A tryptophan in one of the target's helices is the largest residue of a site that also takes in several strands and glycine-rich loops. The target is a YCII-related domain-containing protein from Pseudomonadota, possibly just one domain of it, and the binder is a nanobody.

Target sequence: MNDYIILMLNDAPGGGDWDCYIAGLRQTGHFDGGSSIGDGVRLRKGDADQPAGLAVTGFLHVRAASIDDAKRYLAGNPDYEAGGSVEIRELPRG

Starting nanobody: QVQLVESGGGLVQAGDSLRLACAASGILSGLNYMGWFRQAPGKEREYIARIYWYSGRTYYADSVKGRYTISRDNAKNTAYLQMNSLKPEDTANYYCAAILLDPSVSPFSREVYWGQGTQVTVSS

Numbering runs sequentially along each chain, without an antibody scheme. Structures and changes in binding alike come from computer prediction, not measurement. The starting design, for which no reliable bound arrangement is predicted, begins as the running best.

Q: What happens with S106N/V112Y, both in the nanobody's CDR3?

A: The modelled interaction gets weaker. The binder has no dependable placement before or after, so contacts cannot explain why. Neither mutation is kept.

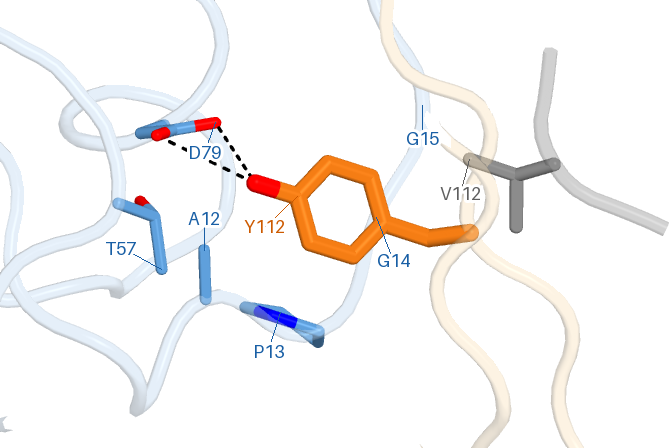
V112Y near target Pro13, Gly14 and Gly15, with the old side chain gray, the new one orange and target residues blue. Each close-up shows one of several predicted models, with close polar atoms joined by dashes; only those that persist from model to model count as bonds in the text.

Q: How about I99V/F108Y, also in CDR3?

A: The modelled interaction gets far stronger, and this variant becomes the running best. A well-defined complex appears. Binder Tyr108 nestles against target Trp18, Ile22, Phe31 and Gly34, and hydrogen bonds to Arg26, while binder Val99 only grazes target Pro13. Tyrosine plausibly suits a greasy patch with a polar rim, but the mutations arrive together, so neither can claim the gain alone.

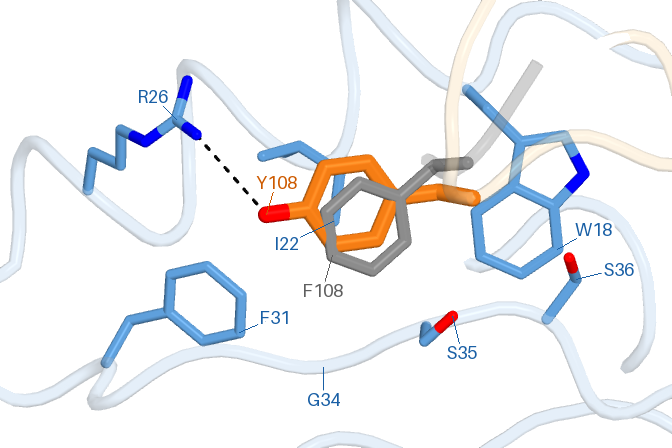
F108Y among target Trp18, Ile22, Arg26, Phe31 and Gly34.

Q: What does Y59R do in CDR2?

A: The calculation strongly disfavors it. Binder Tyr59 lies against target Asn10, Leu54 and Ala55 and hydrogen bonds to the backbone of Ala52 and Leu54. With arginine, the complex is no longer reliably predicted. A flexible, charged chain is probably a poor substitute for a flat ring here.

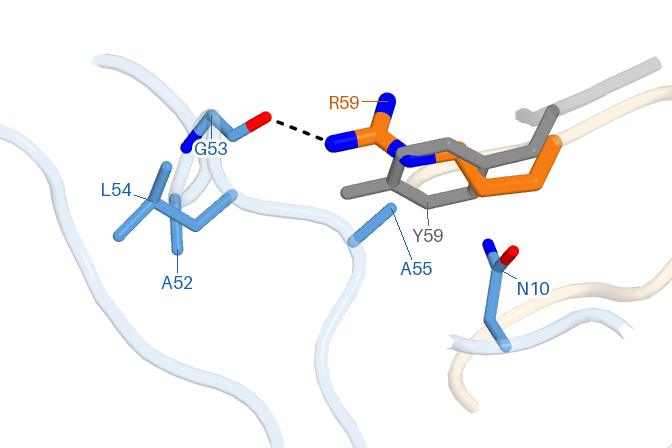
Y59R beside target Asn10 and the Ala52 to Ala55 loop.

Q: Where does S106N/Y108F take the running best?

A: The modelled interaction becomes far weaker. Binder Ser106 only brushes target Asp19, whereas Tyr108 reaches Arg26 through the hydroxyl that phenylalanine lacks. The variant loses its defined placement. The missing hydrogen bond is a suspect, but this pair cannot separate it from the effect of Asn106.

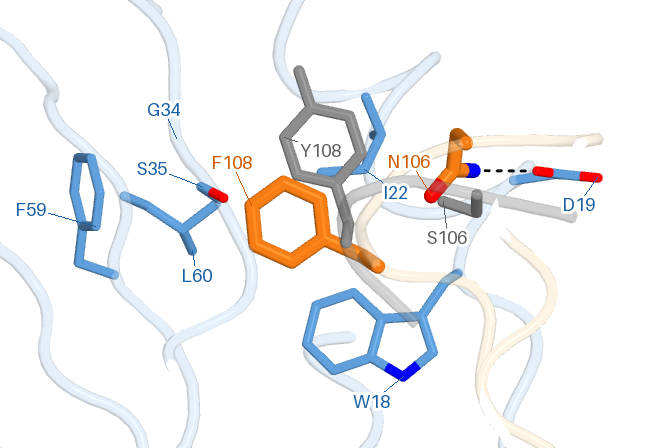
S106N/Y108F near target Trp18, Asp19, Ile22 and Gly34.

Q: And Y108L by itself?

A: This is strongly disfavored by the calculation. Leucine is hydrophobic, but it offers neither a broad ring for target Trp18, Ile22 and Phe31 nor a hydroxyl for Arg26, and no dependable complex remains. Greasiness alone appears insufficient at binder position 108.

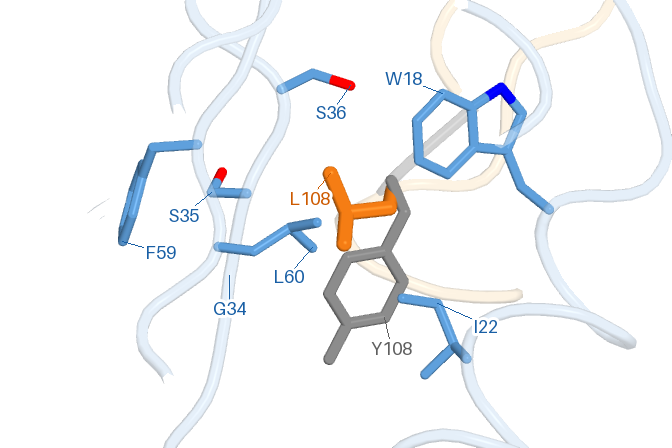
Y108L near target Trp18, Ile22 and Gly34.

Q: What comes of Y108Q/S109F?

A: A far weaker modelled interaction results, with no settled placement. Glutamine can hydrogen bond but gives up the ring of binder Tyr108, and phenylalanine adds bulk where the small Ser109 rests on target Trp18. Either change could be responsible.

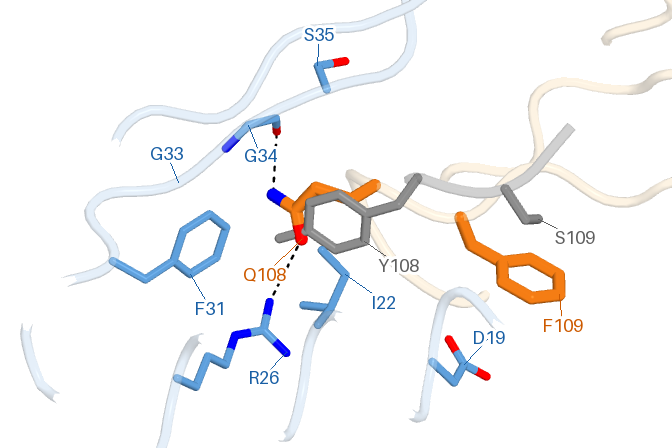
Y108Q/S109F near target Asp19, Ile22, Arg26 and Phe31.

Q: What is the effect of Y33G in CDR1?

A: The modelled interaction weakens sharply. Binder Tyr33 leans on target Thr57, and with glycine the binding arrangement becomes uncertain altogether. That is a large effect for a modest contact, so the ring may also brace the binder's own loops, which glycine would loosen.

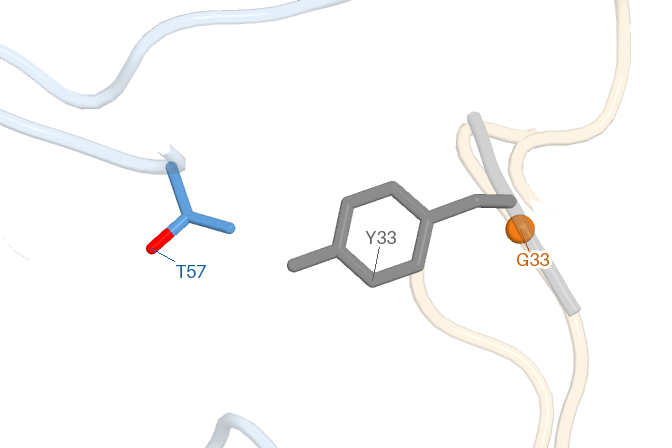
Y33G beside target Thr57.

Q: How does S106N fare on its own?

A: The calculation disfavors it by a wide margin. Binder Asn106 turns serine's glancing contact with target Asp19 into a hydrogen bond, but binder Tyr33 loses touch with target Thr57. The new bond may come at the price of a shifted fit. Since this mutation is costly alone, the S106N/Y108F result cannot be pinned on the missing hydroxyl.

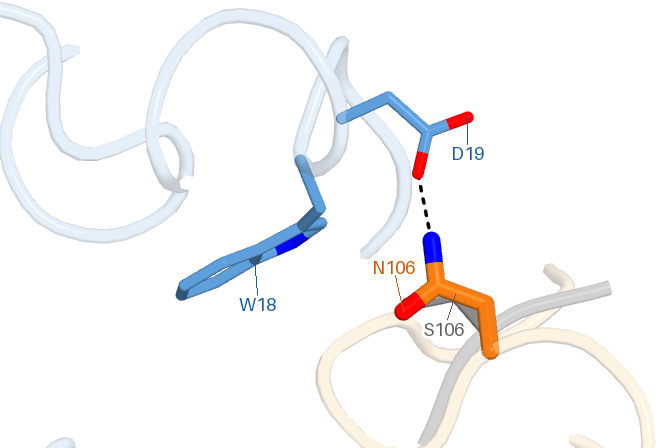
S106N beside target Trp18 and Asp19.

Q: Back in CDR2, what does Y59F do?

A: The modelled interaction gets stronger, making this the running best. Binder Phe59 gives up tyrosine's hydrogen bonds to the backbone of target Ala52 and Leu54, keeps the contacts with Asn10, Leu54 and Ala55, and adds Gly53. The ring seems to be what matters, and the hydroxyl's bonds may not repay the cost of removing it from water.

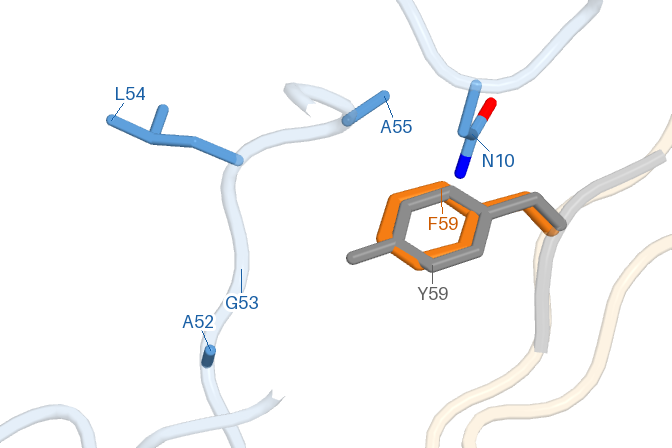
Y59F against target Asn10, Gly53, Leu54 and Ala55.

Q: What about R57G, close by in CDR2?

A: The calculation favors it, and Gly57 joins the running best. Binder Arg57 rests on target Pro51 and hydrogen bonds to the Ala52 backbone, whereas glycine only skims both residues. Reduced contact does not itself explain a gain, but losing the side chain may relieve crowding or let the loop bend more easily.

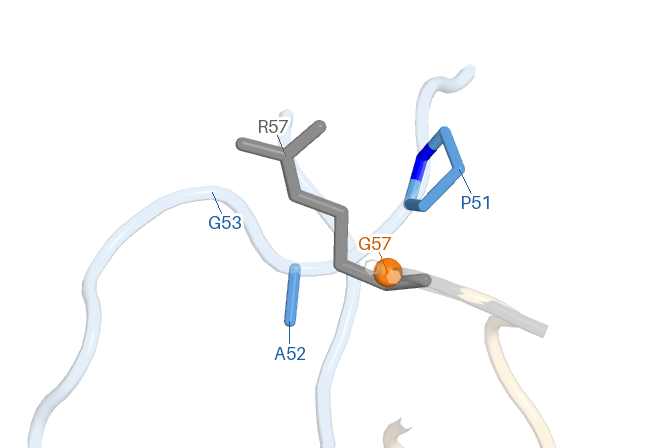
R57G near target Pro51, Ala52 and Gly53.

Q: With Gly57 in place, how does F59Y compare?

A: The modelled interaction is weaker. Binder Tyr59 touches the same target residues as phenylalanine, Asn10, Gly53, Leu54 and Ala55, and restores the bonds to the Ala52 and Leu54 backbone. Phenylalanine thus comes out ahead with either arginine or glycine at position 57, despite forgoing those bonds.

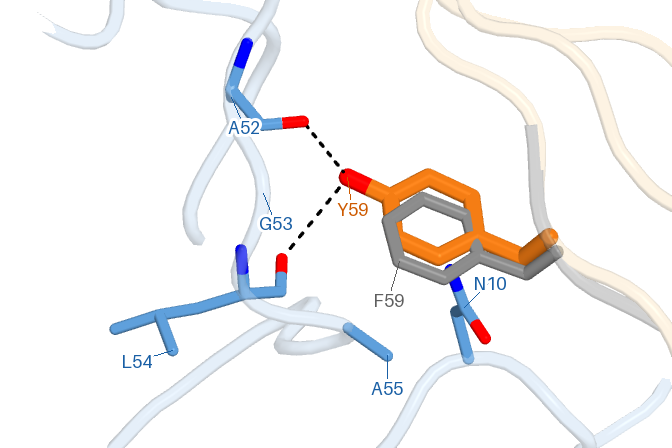
F59Y beside target Asn10, Ala52 and Leu54.

Q: What if the mutation is F59L?

A: It is heavily disfavored by the calculation. Binder Leu59 still meets target Asn10, Gly53 and Ala55 but no longer reaches Leu54. Binder Tyr47 gains contact and a hydrogen bond with target Asn10, yet binder Tyr52 and Tyr54 lose their bonds to target Val56 and Asp39, and binder Arg110 leaves target Trp18. An aromatic ring at 59 seems to help seat the whole interface.

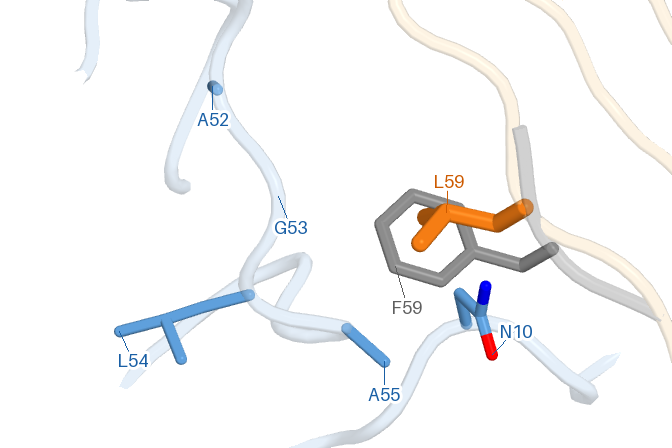
F59L near target Asn10, Gly53, Leu54 and Ala55.

Q: What does Y52F do in the same loop?

A: The modelled interaction is essentially unchanged, and Tyr52 stays. Binder Phe52 keeps the contact with target Asp39, loses the hydrogen bond to the Val56 backbone and picks up Ala52. Binder Arg50 also gains a bond to the backbone of target Pro13. These changes may offset each other, leaving this hydroxyl dispensable.

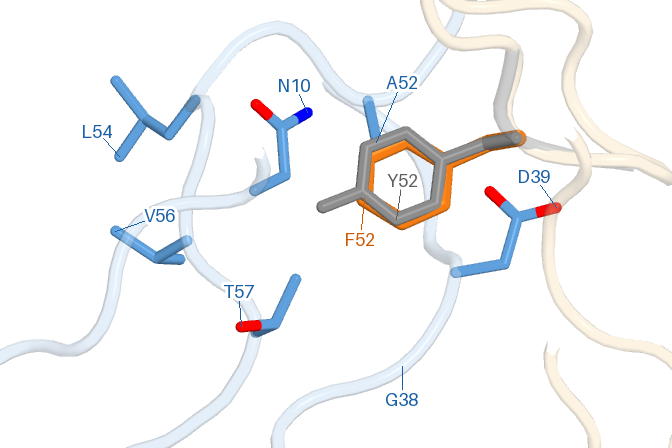
Y52F among target Asp39, Ala52 and Val56.

Q: How does G57N turn out?

A: The modelled interaction gets much weaker. Where glycine hardly makes contact, binder Asn57 meets target Pro51 and hydrogen bonds to Asp39 and the Ala52 backbone. However, binder Asn32 loses its hold on target Gly38 and Asp39, and binder Tyr33 parts from target Thr57. With both arginine and asparagine trailing glycine, a side chain here may hinder the wider fit.

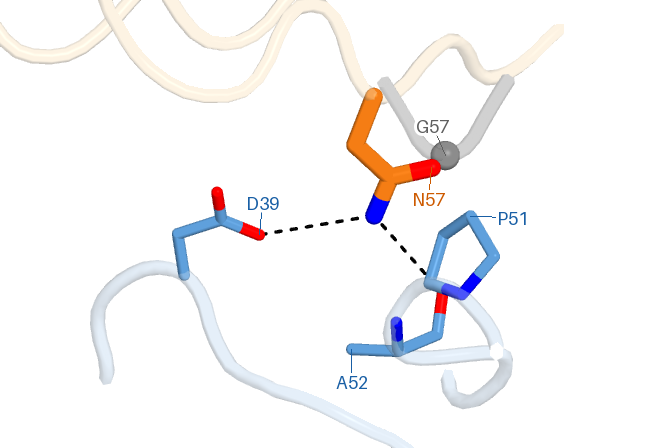
G57N beside target Asp39, Pro51 and Ala52.

Q: What follows from L101P in CDR3?

A: The calculation strongly disfavors this variant. Binder Leu101 lightly touches target Ser36, Ile37 and Gly38, while proline makes no consistent contact. Binder Arg50 and Ser106 gain bonds to target Asn10 and Asp19, but binder Pro107 loses its backbone bond to target Ser35, and binder Asn32 and Phe59 slip off target Gly38 and Asn10. Proline restricts the backbone and probably reshapes CDR3.

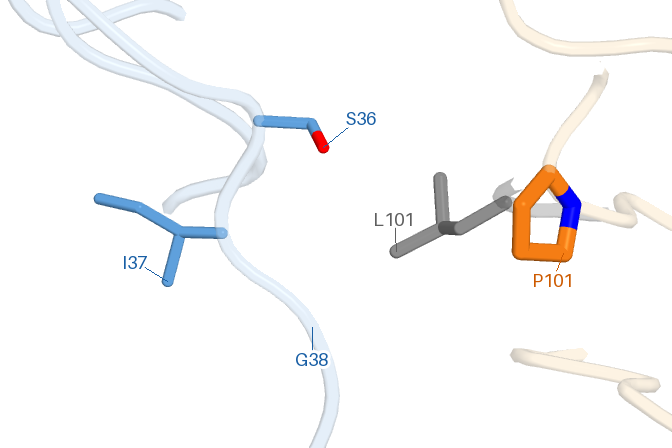
L101P near target Ser36, Ile37 and Gly38.

Q: What does V112T do, further along CDR3?

A: It weakens the modelled interaction. Threonine resembles valine in shape but swaps a methyl for a hydroxyl. Binder Val112's nonpolar contact with target Pro13 and Gly14 gives way to a hydrogen bond with the Pro13 backbone, and binder Arg110 loses its backbone bond to target Gly15 and its contact with Trp18. This spot appears to prefer a nonpolar neighbor.

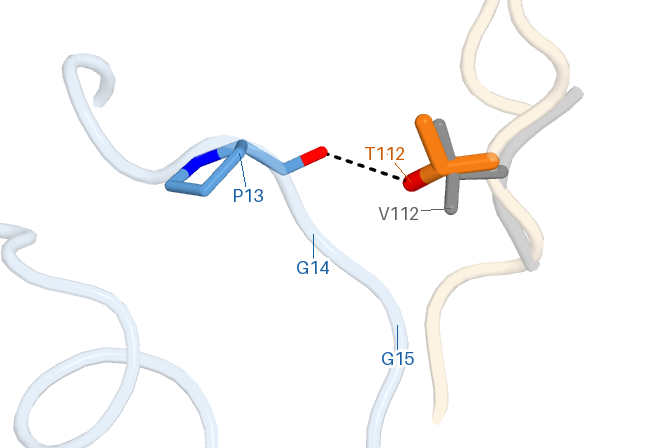
V112T beside target Pro13, Gly14 and Gly15.

The best design overall carries R57G/Y59F/I99V/F108Y. It has a confidently predicted interface and a far stronger modelled interaction than the start.

Final nanobody: QVQLVESGGGLVQAGDSLRLACAASGILSGLNYMGWFRQAPGKEREYIARIYWYSGGTFYADSVKGRYTISRDNAKNTAYLQMNSLKPEDTANYYCAAVLLDPSVSPYSREVYWGQGTQVTVSS

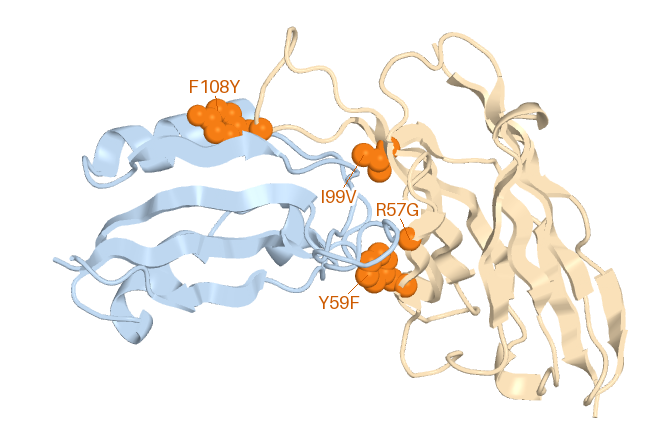
The whole final complex, with the target pale blue, the binder pale orange and side chains that differ from the start as orange spheres.

For this target, the predictions favor an interface built on aromatic rings. Binder position 108 does best with tyrosine, covering target Trp18, Ile22 and Phe31 and reaching Arg26. Position 59 does best with phenylalanine, against target Asn10 and Gly53 to Ala55. Tyr33 is worth keeping against target Thr57, while position 52 accepts tyrosine or phenylalanine. Glycine is favored at 57, serine at 106 and nonpolar valine at 112.

Around these, the modelled complex has binder Asn32, Tyr54 and Ser55 bonding to target Asp39, the binder's Pro107 backbone bonding to target Ser35 and Ser36, and binder Arg110 forming a salt bridge with target Asp79, though none of these binder positions is varied here.

The predictions argue against stripping the rings at 33, 59 or 108, against proline at 101, and against polar substitutions at 57, 106 or 112 that gain a local hydrogen bond while contacts elsewhere come apart.